# Mutating a minibinder against a bAvd-like protein

The target was a bAvd-like domain-containing protein from Anaerolineae, possibly just one domain of it: MEESPIFTKTYDLLLWLIPATMKFPKEQRFVLAKRIQDTAFDFQEALLAAGMGMERTQRLQDADVLLRKLQVYIRMSVNLKFITVRQYEHVSKMTVEIGKILGGWRKKAGV

We began with this 88-residue minibinder: DDDDDDDDDDDEEDEEEEEKRRLIGLFLFLKFLALMLPLLREYYRRNLGNKKKPKKMFKFLKKQAKKRGFANNPAVKRALKEAEKALQ

In silico complex, binder last:
């Protein structure tokens, strides 16, 4: 499956994000951390559905929006000092790489 | 000087930390499979007969379970077996 790199990279992104957001201040675990976690899982679900051919056009559009939302929340996290600049650079590189793969997939699918 | 000597536990602590990392990875992989099963069931309710993309995804998940060292975990085996039944 040529889309398999995006699933592997998304899984690795989650493996990084979930523990990192669990270390947020207690007040933010129920707000920003939860929103990051939910957005990341929704992104993964949209990719899975698109990979199986279920509503591919809509699911790829949803995935694009979800990834952009995730990038916004990650930027908020560094601005609020919940993650370090080095952590932000690392995770941003991951989301940019995933975004490039998603963009290529959307182009091939005509979205 | 250096009379607090906890260094003899380093190998045990490294093994314990590695096990914790593997458990976190396993937990996330099981969540990934849990997302997969409802999607497979919904696919079959909508699109009986076209199993190529779900079968490719299932094969990918089996490869990932082996790559990440989860292939022999009983919960992973059970989840993959349920997914395989859903593809039949």

The site was mostly helical, taking in the target's Phe7, Tyr11, Leu14, Leu15 and Ile18, along with Phe41, Leu48, Met52 and the loop residue Met54. Two binder helices lay against it. No binder was ever made or tested, so structures and outcomes alike are predictions. Each variant was built on, and compared with, the best design so far, which we'll call the template.

## 1. Gln64Leu

Given Gln64Leu, the model expected essentially unaltered binding. On the binder's second helix, glutamine had grazed the target's Thr8, while leucine found no lasting partner. Elsewhere, binder Leu35 gained packing, but binder Arg46 lost its salt bridge to the target's Glu55. The starting design remained the template.

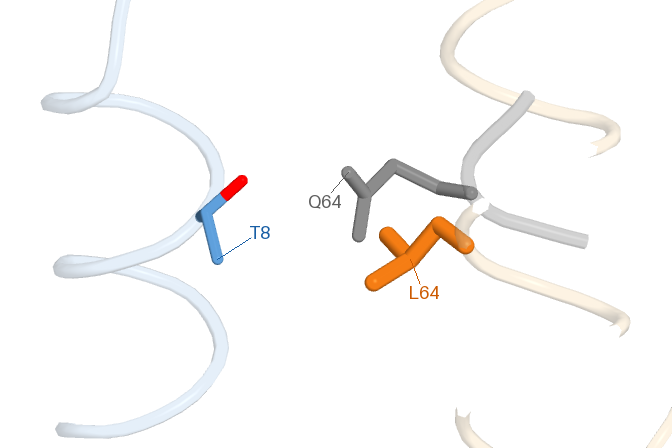
Gln64Leu near Thr8, with the old side chain in gray, the new one in orange and the target's residues in blue. The close-ups each come from a single predicted structure, whose polar contacts are dashed; the text goes by what most predictions agree on, which may be fewer bonds.

## 2. Leu35His/Lys53Val

For Leu35His/Lys53Val, predicted binding was lower, and the complex could not be modelled with confidence. On the first helix, Leu35 had brushed the target's Phe41 and Leu48; on the second, Lys53 had rested against the target's Met52. Either mutation could have been responsible, and neither was kept.

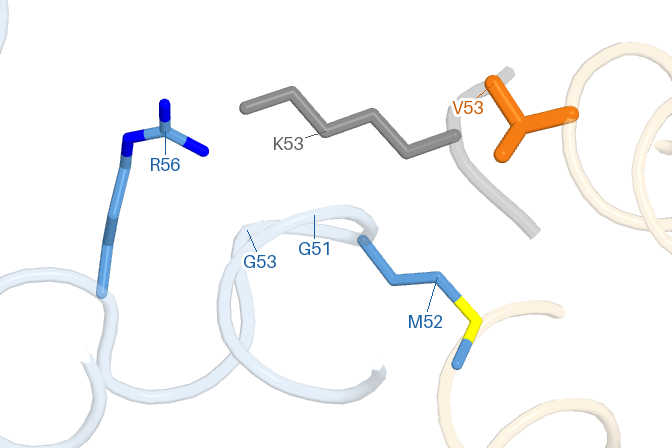
Lys53Val beside the target's Gly51, Met52, Gly53 and Arg56.

## 3. Phe29Asn

With Phe29Asn, predicted binding went down, again without a reliable docked structure. The phenylalanine, on the first helix, had lain against the target's Tyr11. A small, polar asparagine was probably a poor cover for that aromatic ring, and Phe29 stayed.

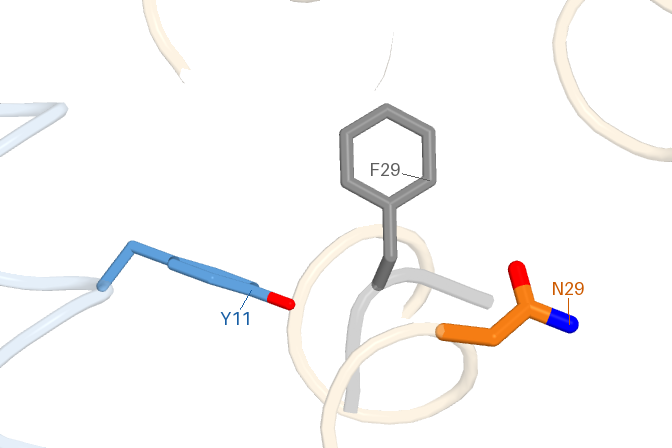
Phe29Asn near the target's Tyr11, with the variant overlaid on the earlier design's pose.

## 4. Asp8Val/Gln64Glu

Given Asp8Val/Gln64Glu, the model expected improved binding, and this variant became the template. Binder position 8 made no sustained contact with either side chain. At position 64, glutamate turned a glancing touch into a hydrogen bond with the target's Thr8. A carboxylate suits a hydroxyl partner, but neither mutation was tried alone, so we cannot assign the credit.

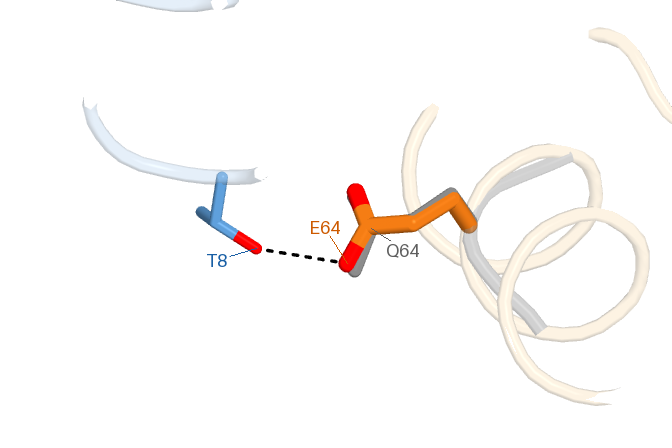
Gln64Glu next to the target's Thr8.

## 5. Phe32Tyr

For Phe32Tyr, computed binding was lower, so the template stood. This first-helix residue still sat against the target's Gln44 and Leu48, and now reached its Tyr11 too. More contact did not help, perhaps because the added hydroxyl crowded the spot or was costly to bury.

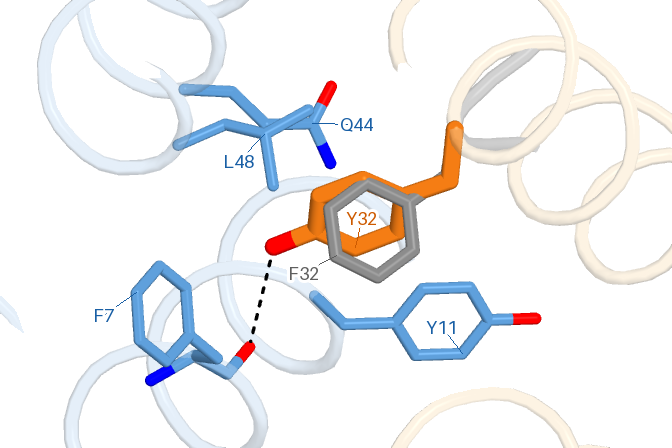
Phe32Tyr among the target's Phe7, Tyr11, Gln44 and Leu48.

## 6. Phe32Met

With Phe32Met, predicted binding went up, giving a new template. Methionine kept the same target partners, Gln44 and Leu48, even as binder Ile24 and Leu28 slipped off the target's Ile18. A flexible nonpolar chain may have fitted here more comfortably than either rigid ring.

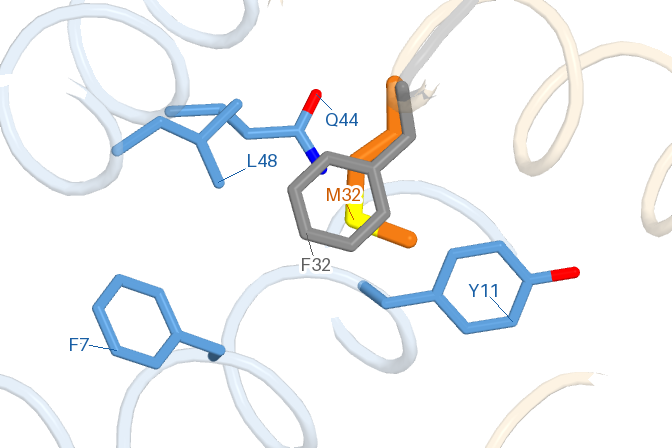
Phe32Met among the target's Phe7, Tyr11, Gln44 and Leu48.

## 7. Phe70Asn

Given Phe70Asn, the model expected greatly diminished binding, and the mutation was dropped. Old and new side chains at this loop position only skimmed the target's Tyr11, so the contacts did not explain the result. Possibly the phenylalanine supported the binder's own fold.

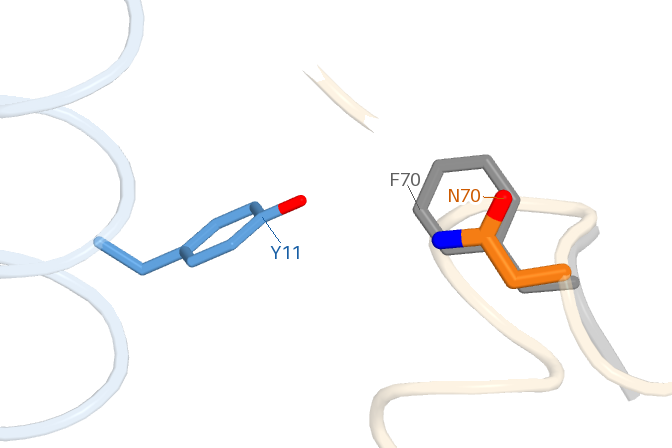
Phe70Asn near the target's Tyr11.

## 8. Lys53Ile/Lys56Asn

For Lys53Ile/Lys56Asn, predicted binding was lower, and both lysines stayed. Isoleucine still met the target's Met52 and removed a positive charge near its Arg56, while binder Asn56 just reached the target's Met1. However, neighboring Met57 on the second helix lost hold of the target's Leu48 and Gly51, which may have outweighed any relief from repulsion.

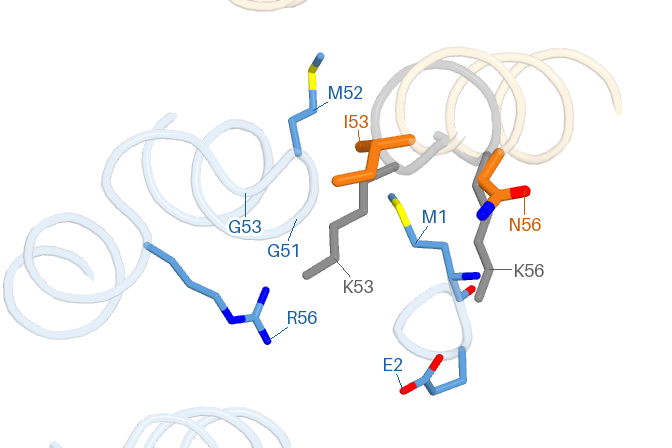
Lys53Ile/Lys56Asn with the target's Met1, Glu2, Met52 and Arg56.

## 9. Leu48Ile

With Leu48Ile, predicted binding stayed roughly put, as did the template. This was the binder's own Leu48, in a loop at the edge of the site. Its faint contact with the target's Met54 disappeared with isoleucine and evidently counted for little.

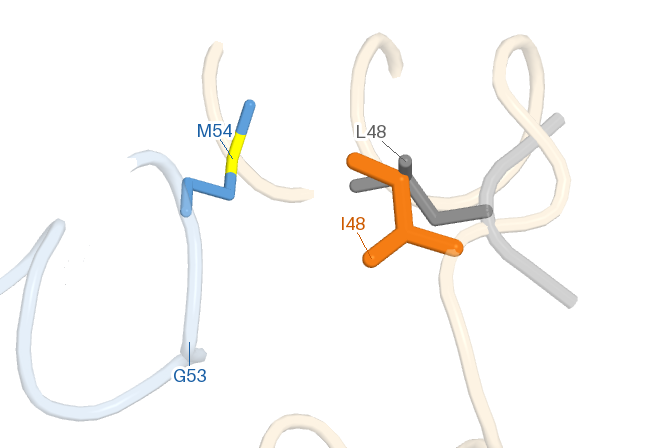
Binder Leu48Ile near the target's Gly53 and Met54.

## 10. Leu28Tyr

Given Leu28Tyr, the model expected sharply diminished binding and could not place the binder confidently. From the first helix, leucine had nestled against the target's Leu14, Leu15 and Phe41. A bulky ring with a polar tip probably did not fit that greasy patch, and Leu28 was retained.

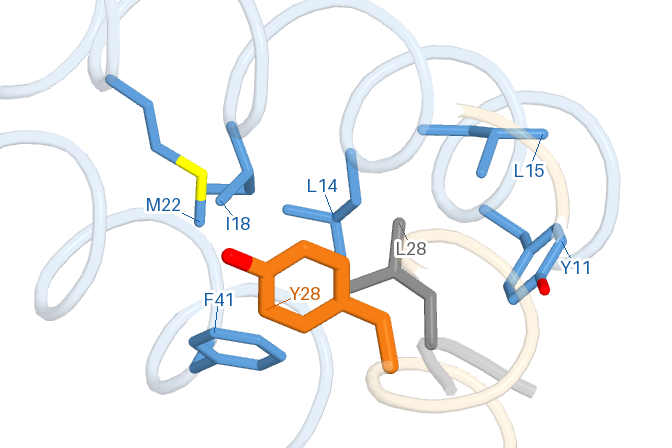
Leu28Tyr amid the target's Tyr11, Leu14, Leu15, Ile18 and Phe41.

## 11. Leu26Ile/Met32Ser

For Leu26Ile/Met32Ser, computed binding was much lower, and the pair was discarded. Binder position 26 lost a marginal contact with the target's Tyr11. Serine formed a hydrogen bond with the target's Gln44 but gave up methionine's packing there and on the target's Leu48. That lost nonpolar cover was a plausible cause, although serine was never tried alone.

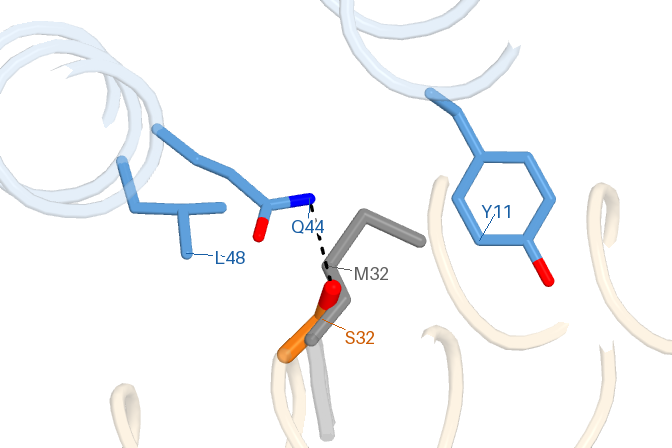
Met32Ser with the target's Tyr11, Gln44 and Leu48.

## 12. Leu48Phe

With Leu48Phe, predicted binding fell steeply, so the leucine stayed. Like isoleucine, phenylalanine made no persistent target contact. This time, though, binder Lys53 came off the target's Met52, and binder Met57 came off the target's Leu48. The larger ring may have disturbed the loop and shifted the second helix.

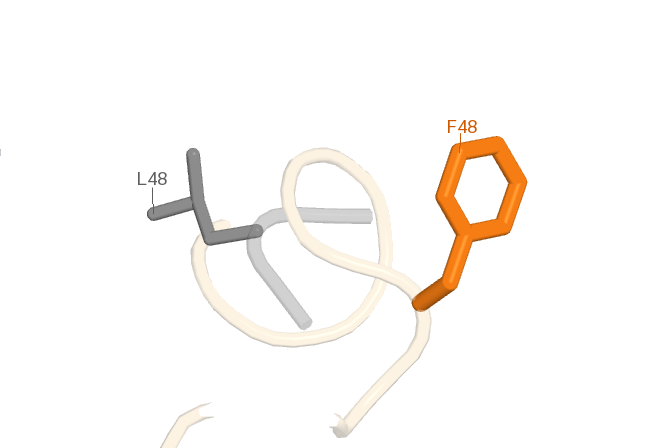
Binder Leu48Phe, with the old binder overlaid on the new pose and no target residue near enough to draw.

## 13. Leu28Met/Pro54Val

Given Leu28Met/Pro54Val, the model expected severely diminished binding, and neither mutation was kept. Methionine retained leucine's partners and added the target's Tyr11 and Ile18. On the second helix, valine scarcely reached the target's Met52, where proline had sat snugly, and binder Leu39 lost the target's Leu48. Loosening at that end may have mattered, but the mutations were not separated.

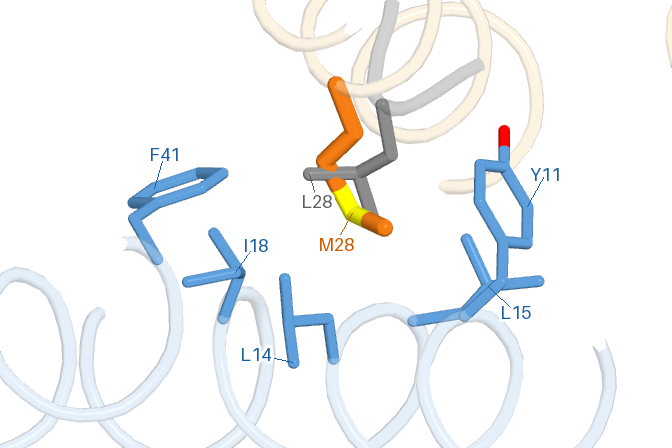
Leu28Met amid the target's Tyr11, Leu14, Leu15, Ile18 and Phe41.

## 14. Pro38Arg

For Pro38Arg, predicted binding was higher, and the variant became the template. Neither side chain engaged the target. Binder Leu28 regained the target's Ile18, but that had also happened in poorer variants. More likely, replacing a proline, which interrupts backbone hydrogen bonding, steadied the first helix.

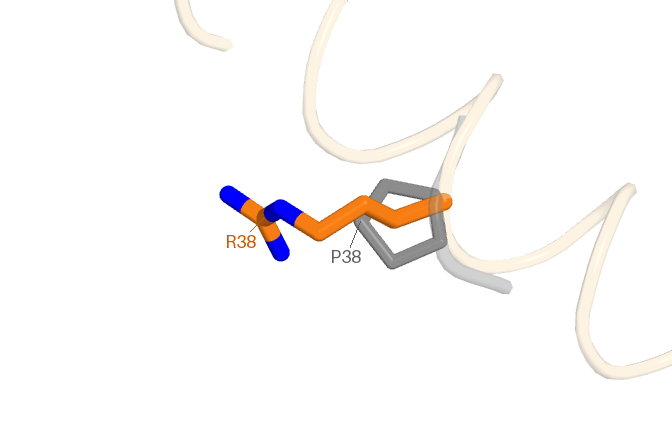
Pro38Arg, with no target residue near enough to draw.

## 15. Lys20Gln/Phe29Met

With Lys20Gln/Phe29Met, predicted binding hardly moved, and the template was unchanged. Glutamine made only a light new contact with the target's Met22, while methionine took over the packing against its Tyr11. Together with the asparagine result, this suggested that binder position 29 needed nonpolar bulk, though not necessarily a ring.

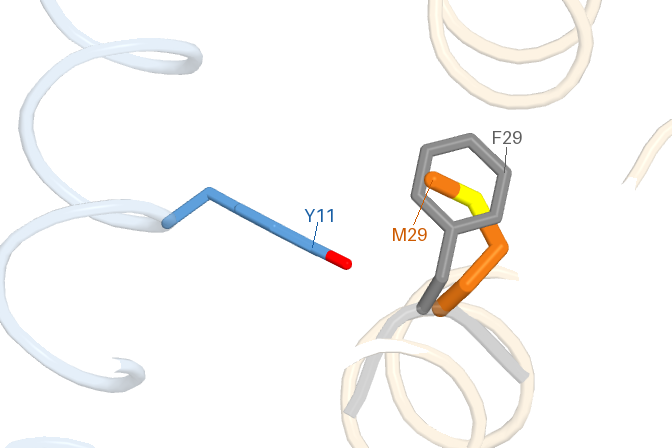
Phe29Met against the target's Tyr11.

## 16. Arg68His

Given Arg68His, the model expected much the same binding, so arginine stayed. From the second helix, histidine still leaned on the target's Tyr11 but lost the salt bridge to its Asp12. That charge pair apparently contributed little, as is common when water can compete.

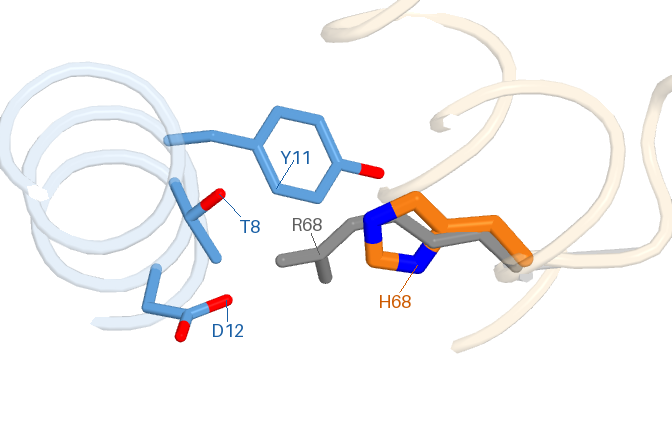
Arg68His by the target's Thr8, Tyr11 and Asp12.

## 17. Met57Leu/Phe60Leu

For Met57Leu/Phe60Leu, computed binding was about steady, and the template stood. Both second-helix leucines maintained contact with the target's Phe7. Binder Leu57 also held the target's Leu48 and Met52, losing only its Gly51. This surface seemed to accept more than one hydrophobic shape.

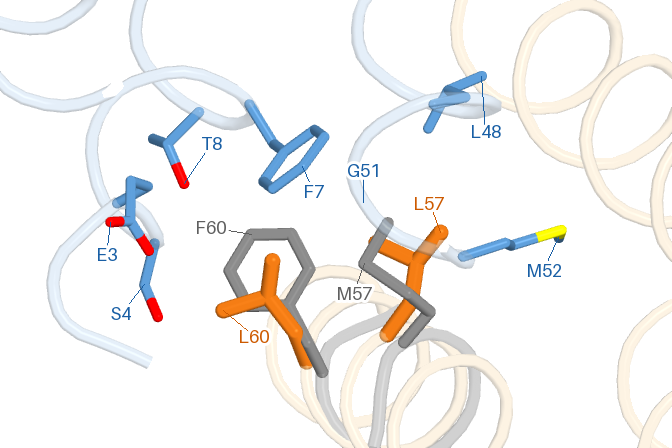
Met57Leu/Phe60Leu with target residues including Phe7, Leu48, Gly51 and Met52.

## 18. Lys31Arg

With Lys31Arg, predicted binding stayed about put, and lysine was retained. Either long side chain could reach from the first helix to lie on the target's Phe41. Binder Lys56 picked up the target's Met1, while binder Glu64 lost its hydrogen bond to the target's Thr8, hinting that this bond was not essential.

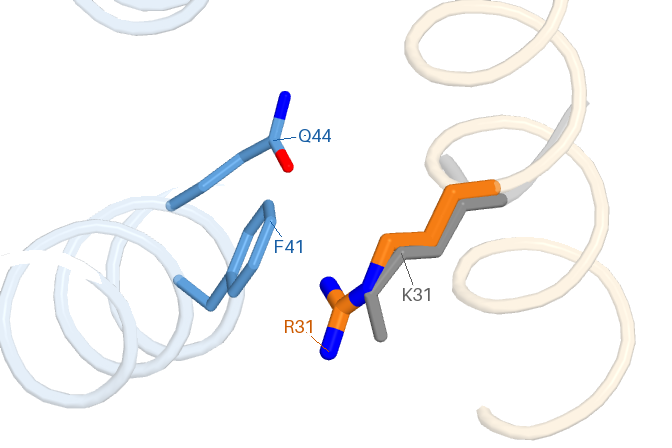
Lys31Arg beside the target's Phe41 and Gln44.

## What this target wants

The best design was variant 14, carrying Asp8Val/Phe32Met/Pro38Arg/Gln64Glu. Its interface was modelled confidently, and its predicted binding was far better than at the start.

Here is its sequence: DDDDDDDVDDDEEDEEEEEKRRLIGLFLFLKMLALMLRLLREYYRRNLGNKKKPKKMFKFLKKEAKKRGFANNPAVKRALKEAEKALQ

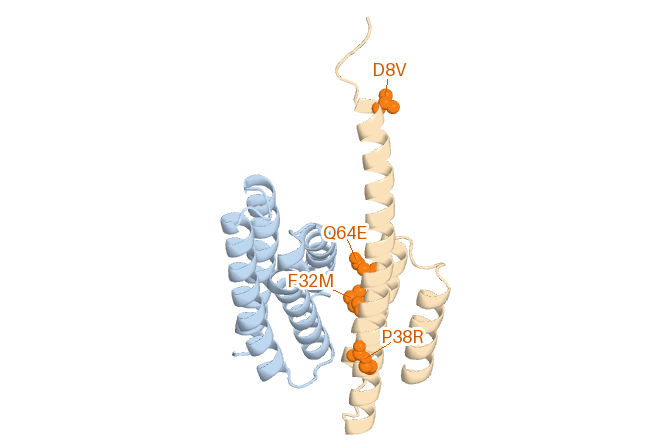
The whole final complex, with the target in pale blue, the binder in pale orange and the side chains that differ from the start as orange spheres.

The predictions favored a largely nonpolar first helix. That meant leucine at binder position 28 for the target's Leu14, Leu15, Ile18 and Phe41, phenylalanine or methionine at 29 for its Tyr11, and methionine at 32 for its Gln44 and Leu48. Binder Leu35, Met36, Leu39, Leu40 and Tyr43 continued that face across the target's Leu48, Met52 and Met54, though none was mutated alone.

On the second helix, the predictions favored hydrophobic residues at 57 and 60 over the target's Phe7, and gave no reason to replace Lys53 or Pro54. Glu64 came with a computed gain, while the salt bridge from Arg68 appeared dispensable.

As for what to avoid, the predictions argued against tyrosine at binder positions 28 and 32, and against small polar residues at 29 and probably 32. Even away from the main contacts, they favored arginine over proline at 38, leucine or isoleucine over phenylalanine at 48, and keeping Phe70, perhaps because those choices held the binder in shape.